Target, a PTS sugar transporter from Roseburia: MKQIEVLIDAPEKAKKLCHILSGHKGAFDLAKGRYIVDGKSIIGVCTMDLSNPLTLTIHEEDDTVLEEIREFVVKAR

Starting antibody Fv, with heavy (HC) and light (LC) chains each numbered sequentially: VH: QITLKESGPTLVKPTQTLTLTCTVSGFDLRYYDVNWIRQPPGKALEWLGVIYSPGVKYYNAAFMSRLTITKDNSKNQVVLTMNNMDPVDTATYYCARQDVVSSEDGLDYWGQGTLVTVSS VL: DIQMTQSPSSLSASVGDRVTITCKASQDISDDLAWYQQKPGKAPKLLIYDASNRFTGVPDRFSGSGYGTDFTFTISSLQPEDIATYFCQQDDSNTWTFGQGTKLEIK

This is the structural model for those sequences.
């Protein structure tokens, strides 16, 4: 299980992240405070405040995911 | 071949604004982070700030009131702007790459550095 | 702000010697520490990341260890080309701090 921060502050970025995550079998959560959504759900993701970084939880270790989402990654705090 | 190159060298007068451009090659700013670091003559390195691949910026608190980092991904350029320069800001300024995958928090590639002299 | 204190500030050693440099953090930084080599007039080069991992192309004689607040950098057999200043560096999510450096000279 790994947690990173991501910024998806435009609709096309949110769609791209969801598309990438959906190509992987593992579970992914996007969170801000108490609000948690399925990272594969574009409808769920779009309900979040996308203007600030979100915490992405990657439940299964997969270095391939990090390579594919590099453009969104901020160092975890 | 991964390279970073700072513009300059630069001579500025006290109170003037410094602008440095880091031009990168061999990697894409959409996927990698760039930091600015300076080194006063004979002194330790000082971290100035970072711009992450998605555009989030963090600055050293000692400089954040006068420091701005921006980038243009299509031009392969990262720009440092520092207002109200003072002779104590005389240093060699570096840009350096961060790769969250291969070296995590390490600065794996550095520019050659550029001398900034602040003097009347 | 996390302060990084290196020891010693300078060091003289002979070719073939084992060299040890220490770095202490003012608070727990887990393994988030890097080591750099800087030769005169040159930019720093990354040697060690995450306290103990050698960066690509770094010779086996360079190693690092530590966790939490106390970190050690070692050159197992000093070579003439190792004349440089060595820096530790930590990062947290908001600031990066470098040690003051250790100047290594050959006797």

The structures and binding effects here are computed predictions, so experiments could show something different.

## Trial 1

What does HC Y52H/V100L do to the starting design?

Result: Predicted binding is much stronger, and this becomes the running best. In CDR-H2, His52 keeps the tyrosine's contacts with target Val74 and Lys75 and adds a hydrogen bond to the Lys75 backbone. In CDR-H3, the longer Leu100 reaches beyond target Val73 to Val74 and Lys75. Contacts also appear with target Ala76 and Arg77. Fuller coverage of this C-terminal tail probably helps, though neither substitution is tested alone.

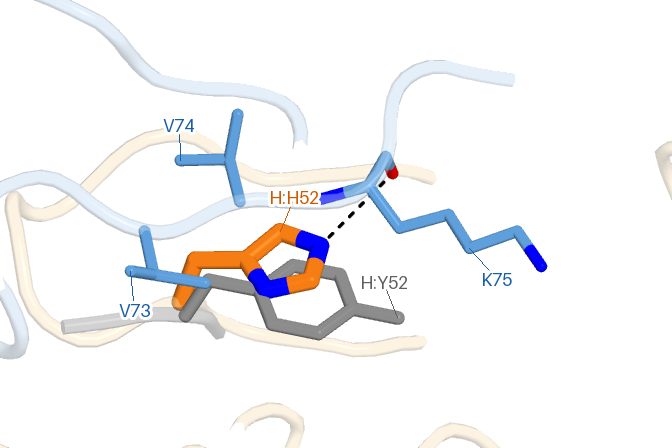
HC Y52H beside target Val73, Val74 and Lys75, with the old side chain gray, the new one orange and target residues blue. In every panel, a dashed line is a polar contact in that particular model; the text counts only contacts that most of the models share.

## Trial 2

How does HC D28K/R30K, in CDR-H1, compare with the running best?

Result: Predicted binding is about the same, so the pair is not kept. HC position 28 has no lasting target contact as either aspartate or lysine. HC Lys30 rests against target Glu71, which the arginine only grazes, but also sits near the positive target Lys16. Packing and repulsion may offset each other.

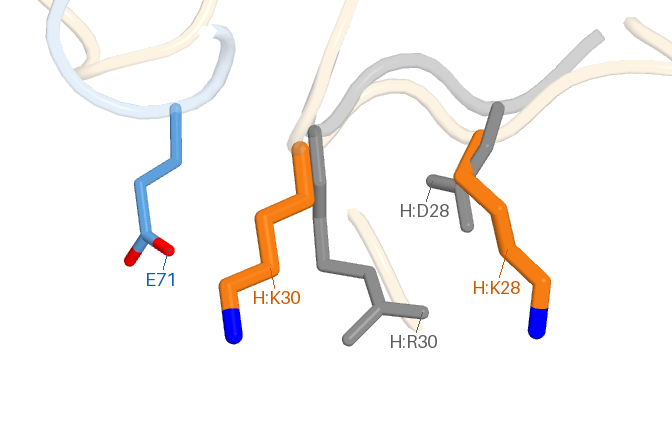
HC D28K/R30K with target Glu71.

## Trial 3

What follows from HC S53N/Y58Q, in CDR-H2?

Result: The pair makes predicted binding much weaker and is discarded. In the running best, HC Ser53 brushes target Arg70, Glu71 and Val73, while HC Tyr58 lies against target Ala76 and Arg77. The variant cannot be placed reliably, so its contacts are unknown. Crowding by asparagine or loss of the aromatic ring could be responsible.

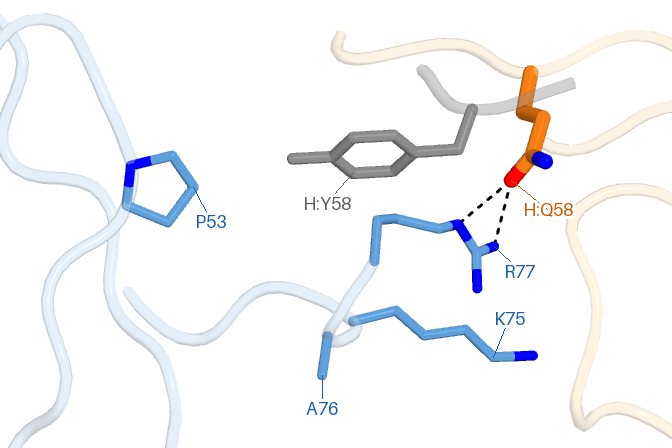
HC Y58Q with target Pro53, Lys75, Ala76 and Arg77.

## Trial 4

How does the design fare with HC R30K/Y31R/P54T/V101A?

Result: Predicted binding is far weaker, and the running best stays. Beforehand, HC Tyr31 contacts target Arg70 and Glu71, HC Pro54 meets target Leu7 and Val74, and HC Val101 meets target Leu66 and Arg70. No dependable structure emerges for the variant. Arginine may repel target Arg70, while threonine and alanine may give up nonpolar packing. R30K seems a less likely cause, given trial 2.

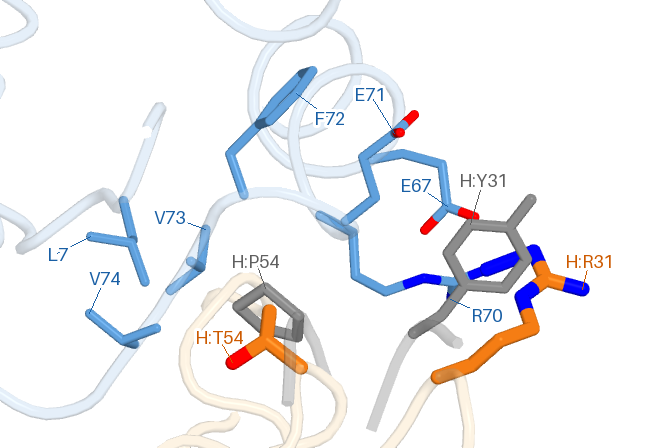
HC Y31R/P54T with target residues including Leu7, Arg70, Glu71 and Val74.

## Trial 5

What happens with HC V56L/R30K and LC D92Y/W96Y?

Result: Predicted binding is stronger, and all four substitutions carry forward. In CDR-L3, Tyr92 lies against target Arg77 and forms a backbone hydrogen bond with it, where aspartate has no stable contact. LC Tyr96 gives up the tryptophan's contact with Arg77 and only skims target Lys75. HC Leu56 keeps the valine's hydrophobic partners, target Leu7 and Val74, and HC Lys30 behaves as in trial 2. The new hold on Arg77 may outweigh losses elsewhere, including a salt bridge from HC Glu104 to target Lys2, but the credit belongs to the set.

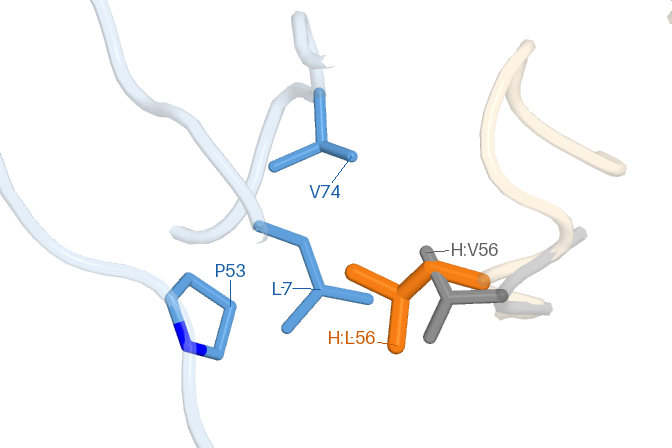
HC V56L with target Leu7, Pro53 and Val74.

## Trial 6

What is the effect of HC K30Q/P54H/Y58W with LC N94Q?

Result: Much weaker predicted binding rules this set out. In the running best, LC Asn94 hydrogen-bonds to the backbone of target Ala76 and Arg77. HC Pro54 nestles against target Leu7, Phe72 and Val74, while HC Lys30 and Tyr58 touch target Glu71 and Ala76, respectively. The variant's placement is uncertain, but histidine, tryptophan and the longer LC amide may not fit these sites.

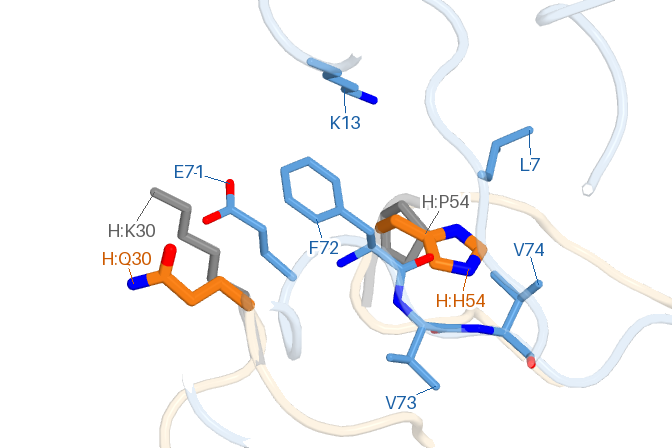
HC K30Q/P54H, overlaid on the earlier design's pose, with target Leu7, Glu71, Phe72 and Val74.

## Trial 7

Where does HC Y31D/Y32V/H52Y with LC Y92D lead?

Result: Binding is predicted to be far weaker, so nothing is kept. The substitutions remove both HC tyrosines that lie against target Arg70, the LC tyrosine on target Arg77 and the histidine bonded to target Lys75. Lost aromatic packing against the arginines is a plausible cause, although there is no reliable complex to check.

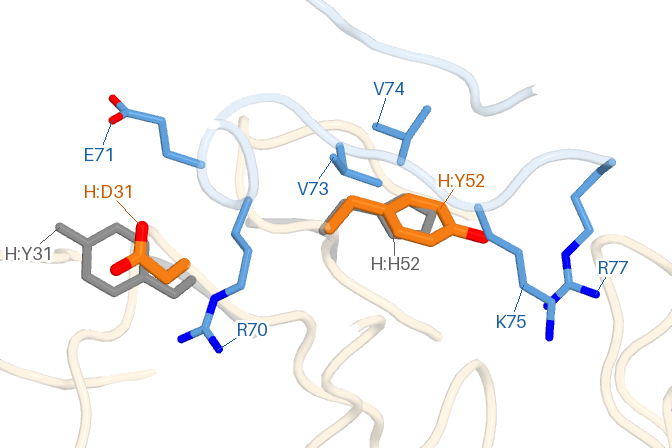
HC Y31D/H52Y with target Arg70, Glu71, Val74 and Lys75.

## Trial 8

What does HC H52Y/L100V, restoring two starting residues, do?

Result: Predicted binding is weaker, and the running best keeps HC His52 and Leu100. Here Tyr52 makes the same contacts as histidine, including the hydrogen bond to the target Lys75 backbone. Val100 still touches target Val73 and Val74 but loses Lys75. The shorter side chain therefore looks the likelier cause, and new hydrogen bonds from HC Ser53 and LC Asn94 apparently do not compensate.

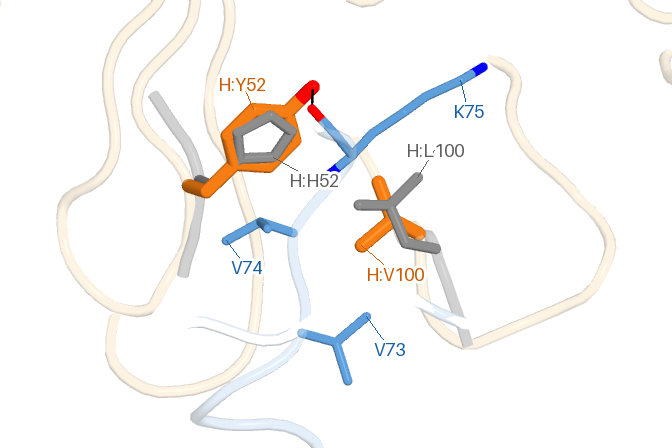
HC H52Y/L100V with target Val73, Val74 and Lys75.

## Trial 9

How does HC D33I/L56I/Y58F/L100I compare?

Result: The set gives much weaker predicted binding and is dropped. HC Ile56 keeps target Val74 but loses Leu7, and HC Ile33 loses the aspartate's faint contact with target Val73. HC Phe58 and Ile100 retain their predecessors' partners. Isoleucine branches closer to the backbone than leucine and may fit less well, but these small contact changes do not explain so large a drop.

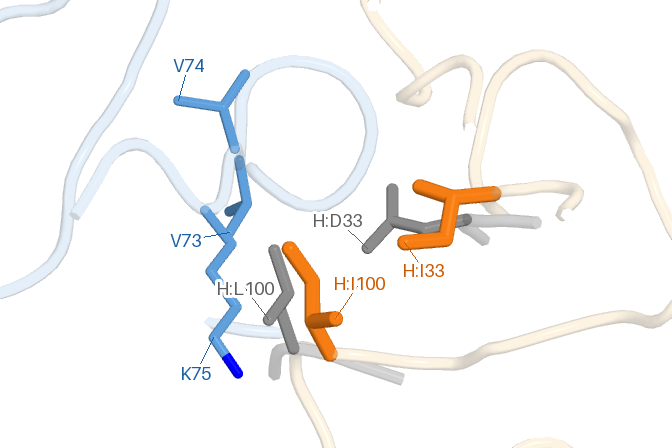
HC D33I/L100I with target Val73, Val74 and Lys75.

## Trial 10

What comes of HC Y32R/S53K?

Result: Predicted binding is far weaker, leaving the running best unchanged. There, HC Tyr32 leans on target Arg70 and HC Ser53 on target Glu71. The variant has no trustworthy bound arrangement. Two long, positive side chains near target Arg70 could bring both repulsion and crowding.

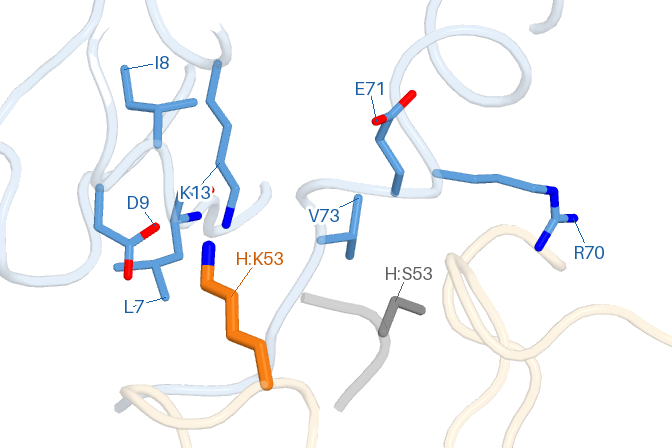
HC S53K, overlaid on the earlier design's pose, with target residues including Lys13, Arg70, Glu71 and Val73.

## Trial 11

How does the design respond to HC L56Y/L100D?

Result: This pair is rejected, with much weaker predicted binding. Both HC leucines cover target Val74, with Leu56 also reaching target Leu7 and Leu100 reaching target Val73 and Lys75. The new contacts cannot be established. Burying a charged aspartate against valines is probably costly, and tyrosine may be too bulky.

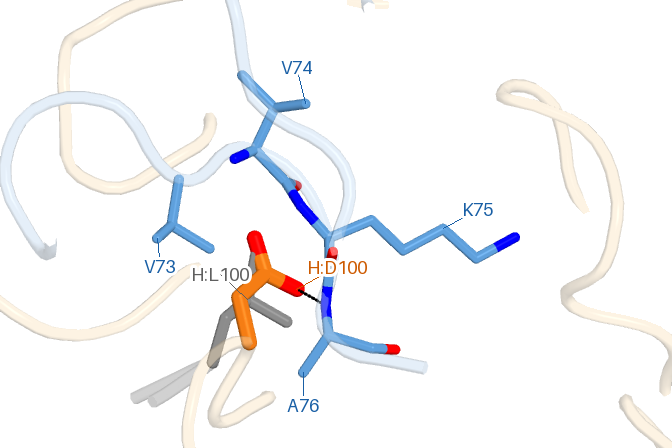
HC L100D with target Val73 through Ala76.

## Trial 12

What changes with HC Y31F/D33E/Y58K/V101M?

Result: Predicted binding becomes much weaker, and the running best stands. HC Phe31 and Met101 keep the earlier packing partners, and HC Glu33 remains marginal. HC Lys58 only grazes target Lys75 and Ala76, whereas tyrosine rests against Ala76, and the unchanged HC Tyr32 loses target Arg70. These aromatic losses may outweigh new polar contacts, including a salt bridge from HC Lys30 to target Glu71.

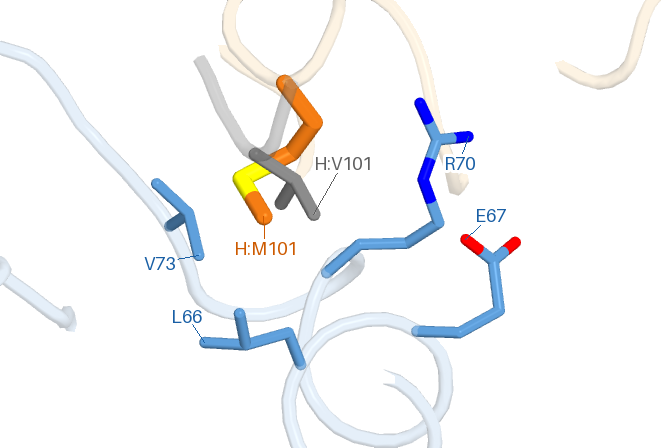
HC V101M with target Leu66, Glu67, Arg70 and Val73.

## Trial 13

What does HC L100M with LC D91Y/S93E/Y96L produce?

Result: Far weaker binding is predicted, and the set is left behind. HC Met100 touches target Lys75 but loses Val73 and Val74. LC Tyr91 lacks the backbone hydrogen bond that Asp91 makes with target Lys75, LC Glu93 stays peripheral, and LC Leu96 makes no lasting contact. Both chains appear to loosen their hold on the tail.

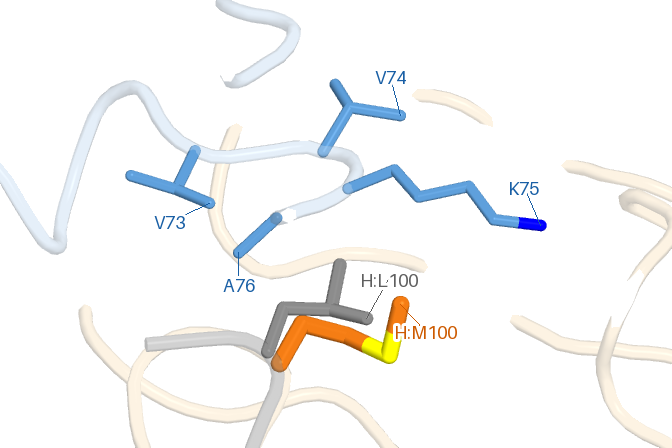
HC L100M with target Val73 through Ala76.

## Trial 14

How does HC Y32W/P54Y fare?

Result: Predicted binding is much weaker, so neither substitution is kept. Larger rings replace HC Tyr32, beside target Arg70, and HC Pro54, against target Leu7, Phe72 and Val74. The variant settles into no convincing position. The rings may not fit, and removing proline may also alter the shape of CDR-H2.

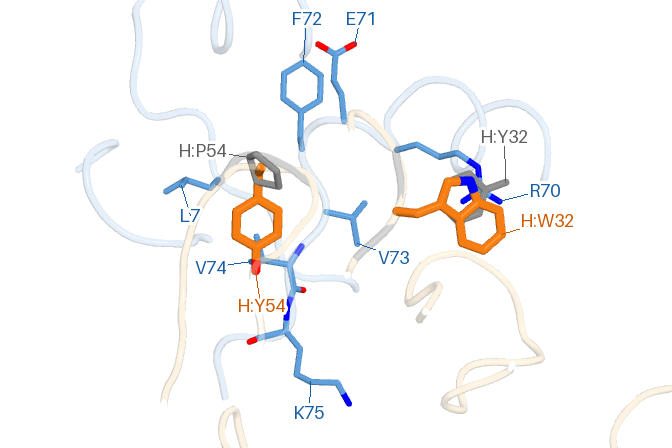
HC Y32W/P54Y, overlaid on the earlier design's pose, with target Leu7, Arg70, Phe72 and Val74.

## Trial 15

What happens with HC P54I and LC Y92Q?

Result: The running best holds, as predicted binding is far weaker. Isoleucine is nonpolar, like the target patch around Leu7, but lacks proline's compact, backbone-restraining ring. Glutamine removes the aromatic face lying against target Arg77. Either loss could matter, and the modelled complex is too uncertain to separate them.

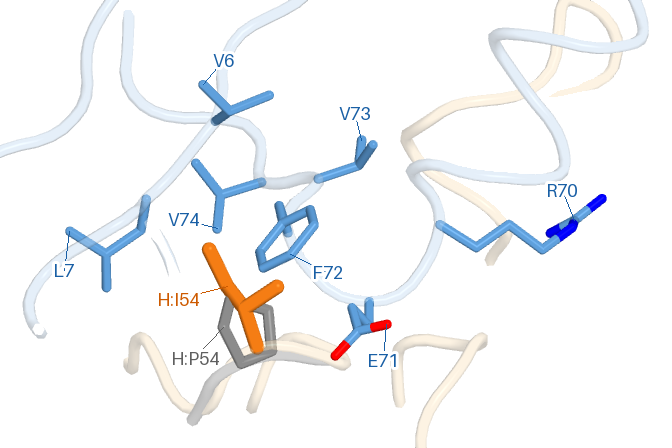
HC P54I, overlaid on the earlier design's pose, with target Leu7, Phe72 and Val74.

## Trial 16

What is the effect of HC Y31R with LC N94W?

Result: Predicted binding is much weaker, and the pair is set aside. HC Arg31 gains a salt bridge and a hydrogen bond with target Glu67, but loses target Glu71 and puts positive charge beside target Arg70. LC Trp94 still touches target Ala76 but loses the asparagine's hydrogen bonds to the Ala76 and Arg77 backbone. Repulsion and a looser tail probably outweigh the gains.

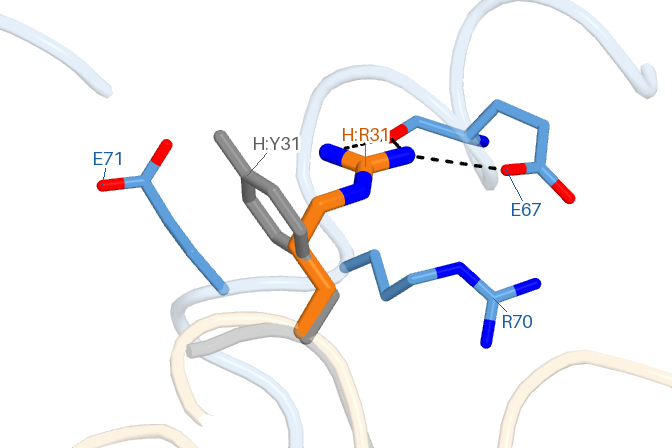
HC Y31R with target Glu67, Arg70 and Glu71.

## Trial 17

Where does HC S53A with LC S30D lead?

Result: Binding is predicted to be stronger, making this the running best. HC Ala53 sits against target Glu71 just as serine does, and LC position 30 has no stable target contact before or after. The contacts do not explain the gain. Alanine may suit a tight space, or aspartate may attract the positive tail from a distance.

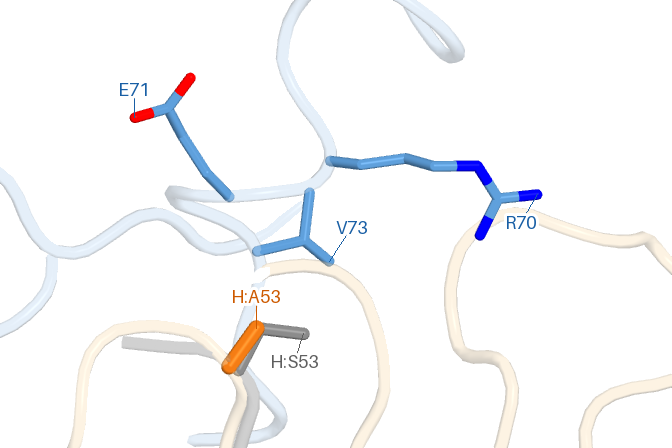
HC S53A with target Arg70, Glu71 and Val73.

## Trial 18

How does HC L100D with LC N94Y compare?

Result: Much weaker predicted binding leaves the running best in place. HC Asp100 only skims target Val73, Val74 and Lys75, which leucine covers. LC Tyr94 hydrogen-bonds to target Glu5 and Arg77 but gives up the asparagine's bonds to the tail backbone. HC His52 also shifts its hydrogen bond from target Lys75 to Val74, and HC Tyr32 loses target Arg70. The new polar contacts seem a poor exchange for the original fit.

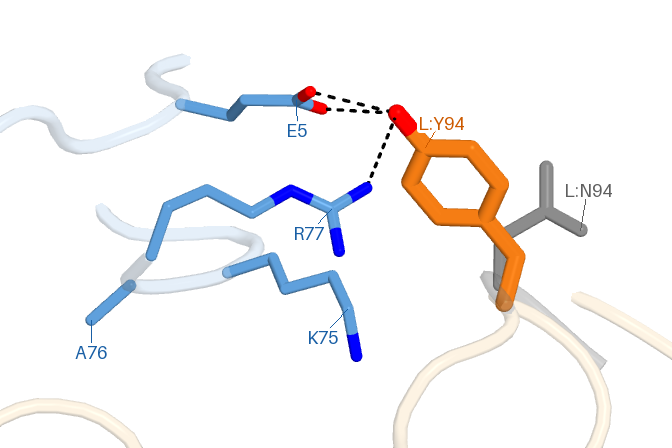
LC N94Y with target Glu5, Lys75, Ala76 and Arg77.

## The final design

The overall best comes from trial 17, with predicted binding much stronger than at the start and a confidently modelled interface. It carries HC R30K/Y52H/S53A/V56L/V100L and LC S30D/D92Y/W96Y.

Final sequence: VH: QITLKESGPTLVKPTQTLTLTCTVSGFDLKYYDVNWIRQPPGKALEWLGVIHAPGLKYYNAAFMSRLTITKDNSKNQVVLTMNNMDPVDTATYYCARQDLVSSEDGLDYWGQGTLVTVSS VL: DIQMTQSPSSLSASVGDRVTITCKASQDIDDDLAWYQQKPGKAPKLLIYDASNRFTGVPDRFSGSGYGTDFTFTISSLQPEDIATYFCQQDYSNTYTFGQGTKLEIK

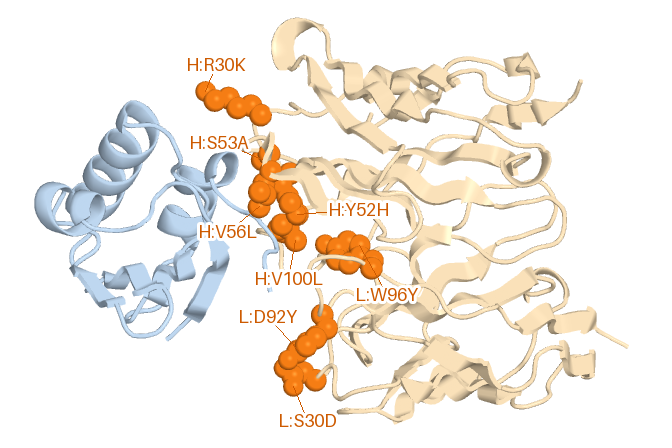
The whole final complex, with the target pale blue, the binder pale orange and side chains that differ from the start as orange spheres.

## What this target wants

The predictions favor a binder that follows the target's tail, Val73 to Arg77, covering its side chains and hydrogen-bonding to its backbone. Leucine is favored at HC 100, against the target's valines and Lys75. HC His52 and LC Asp91 and Asn94 supply hydrogen bonds, and HC Tyr58 covers target Ala76. Target Arg77 receives aromatic packing from LC Tyr92 and a salt bridge from LC Asp32.

At the hydrophobic patch around target Leu7 and Val74, the predictions favor rigid HC Pro54 and aliphatic HC Leu56, with a small residue such as alanine at HC 53. On the neighboring helix, they favor surrounding target Arg70 with aromatic HC Tyr31 and Tyr32, nonpolar HC Val101 and a salt bridge from HC Asp99.

Every trial changes several residues, so preferences at single positions remain inferences. With that limit, the predictions disfavor designs that put positive charge at HC 31 or 32, enlarge HC 53 or LC 94, replace HC Pro54 or Tyr58, or exchange HC Leu100 for a charged or differently shaped side chain.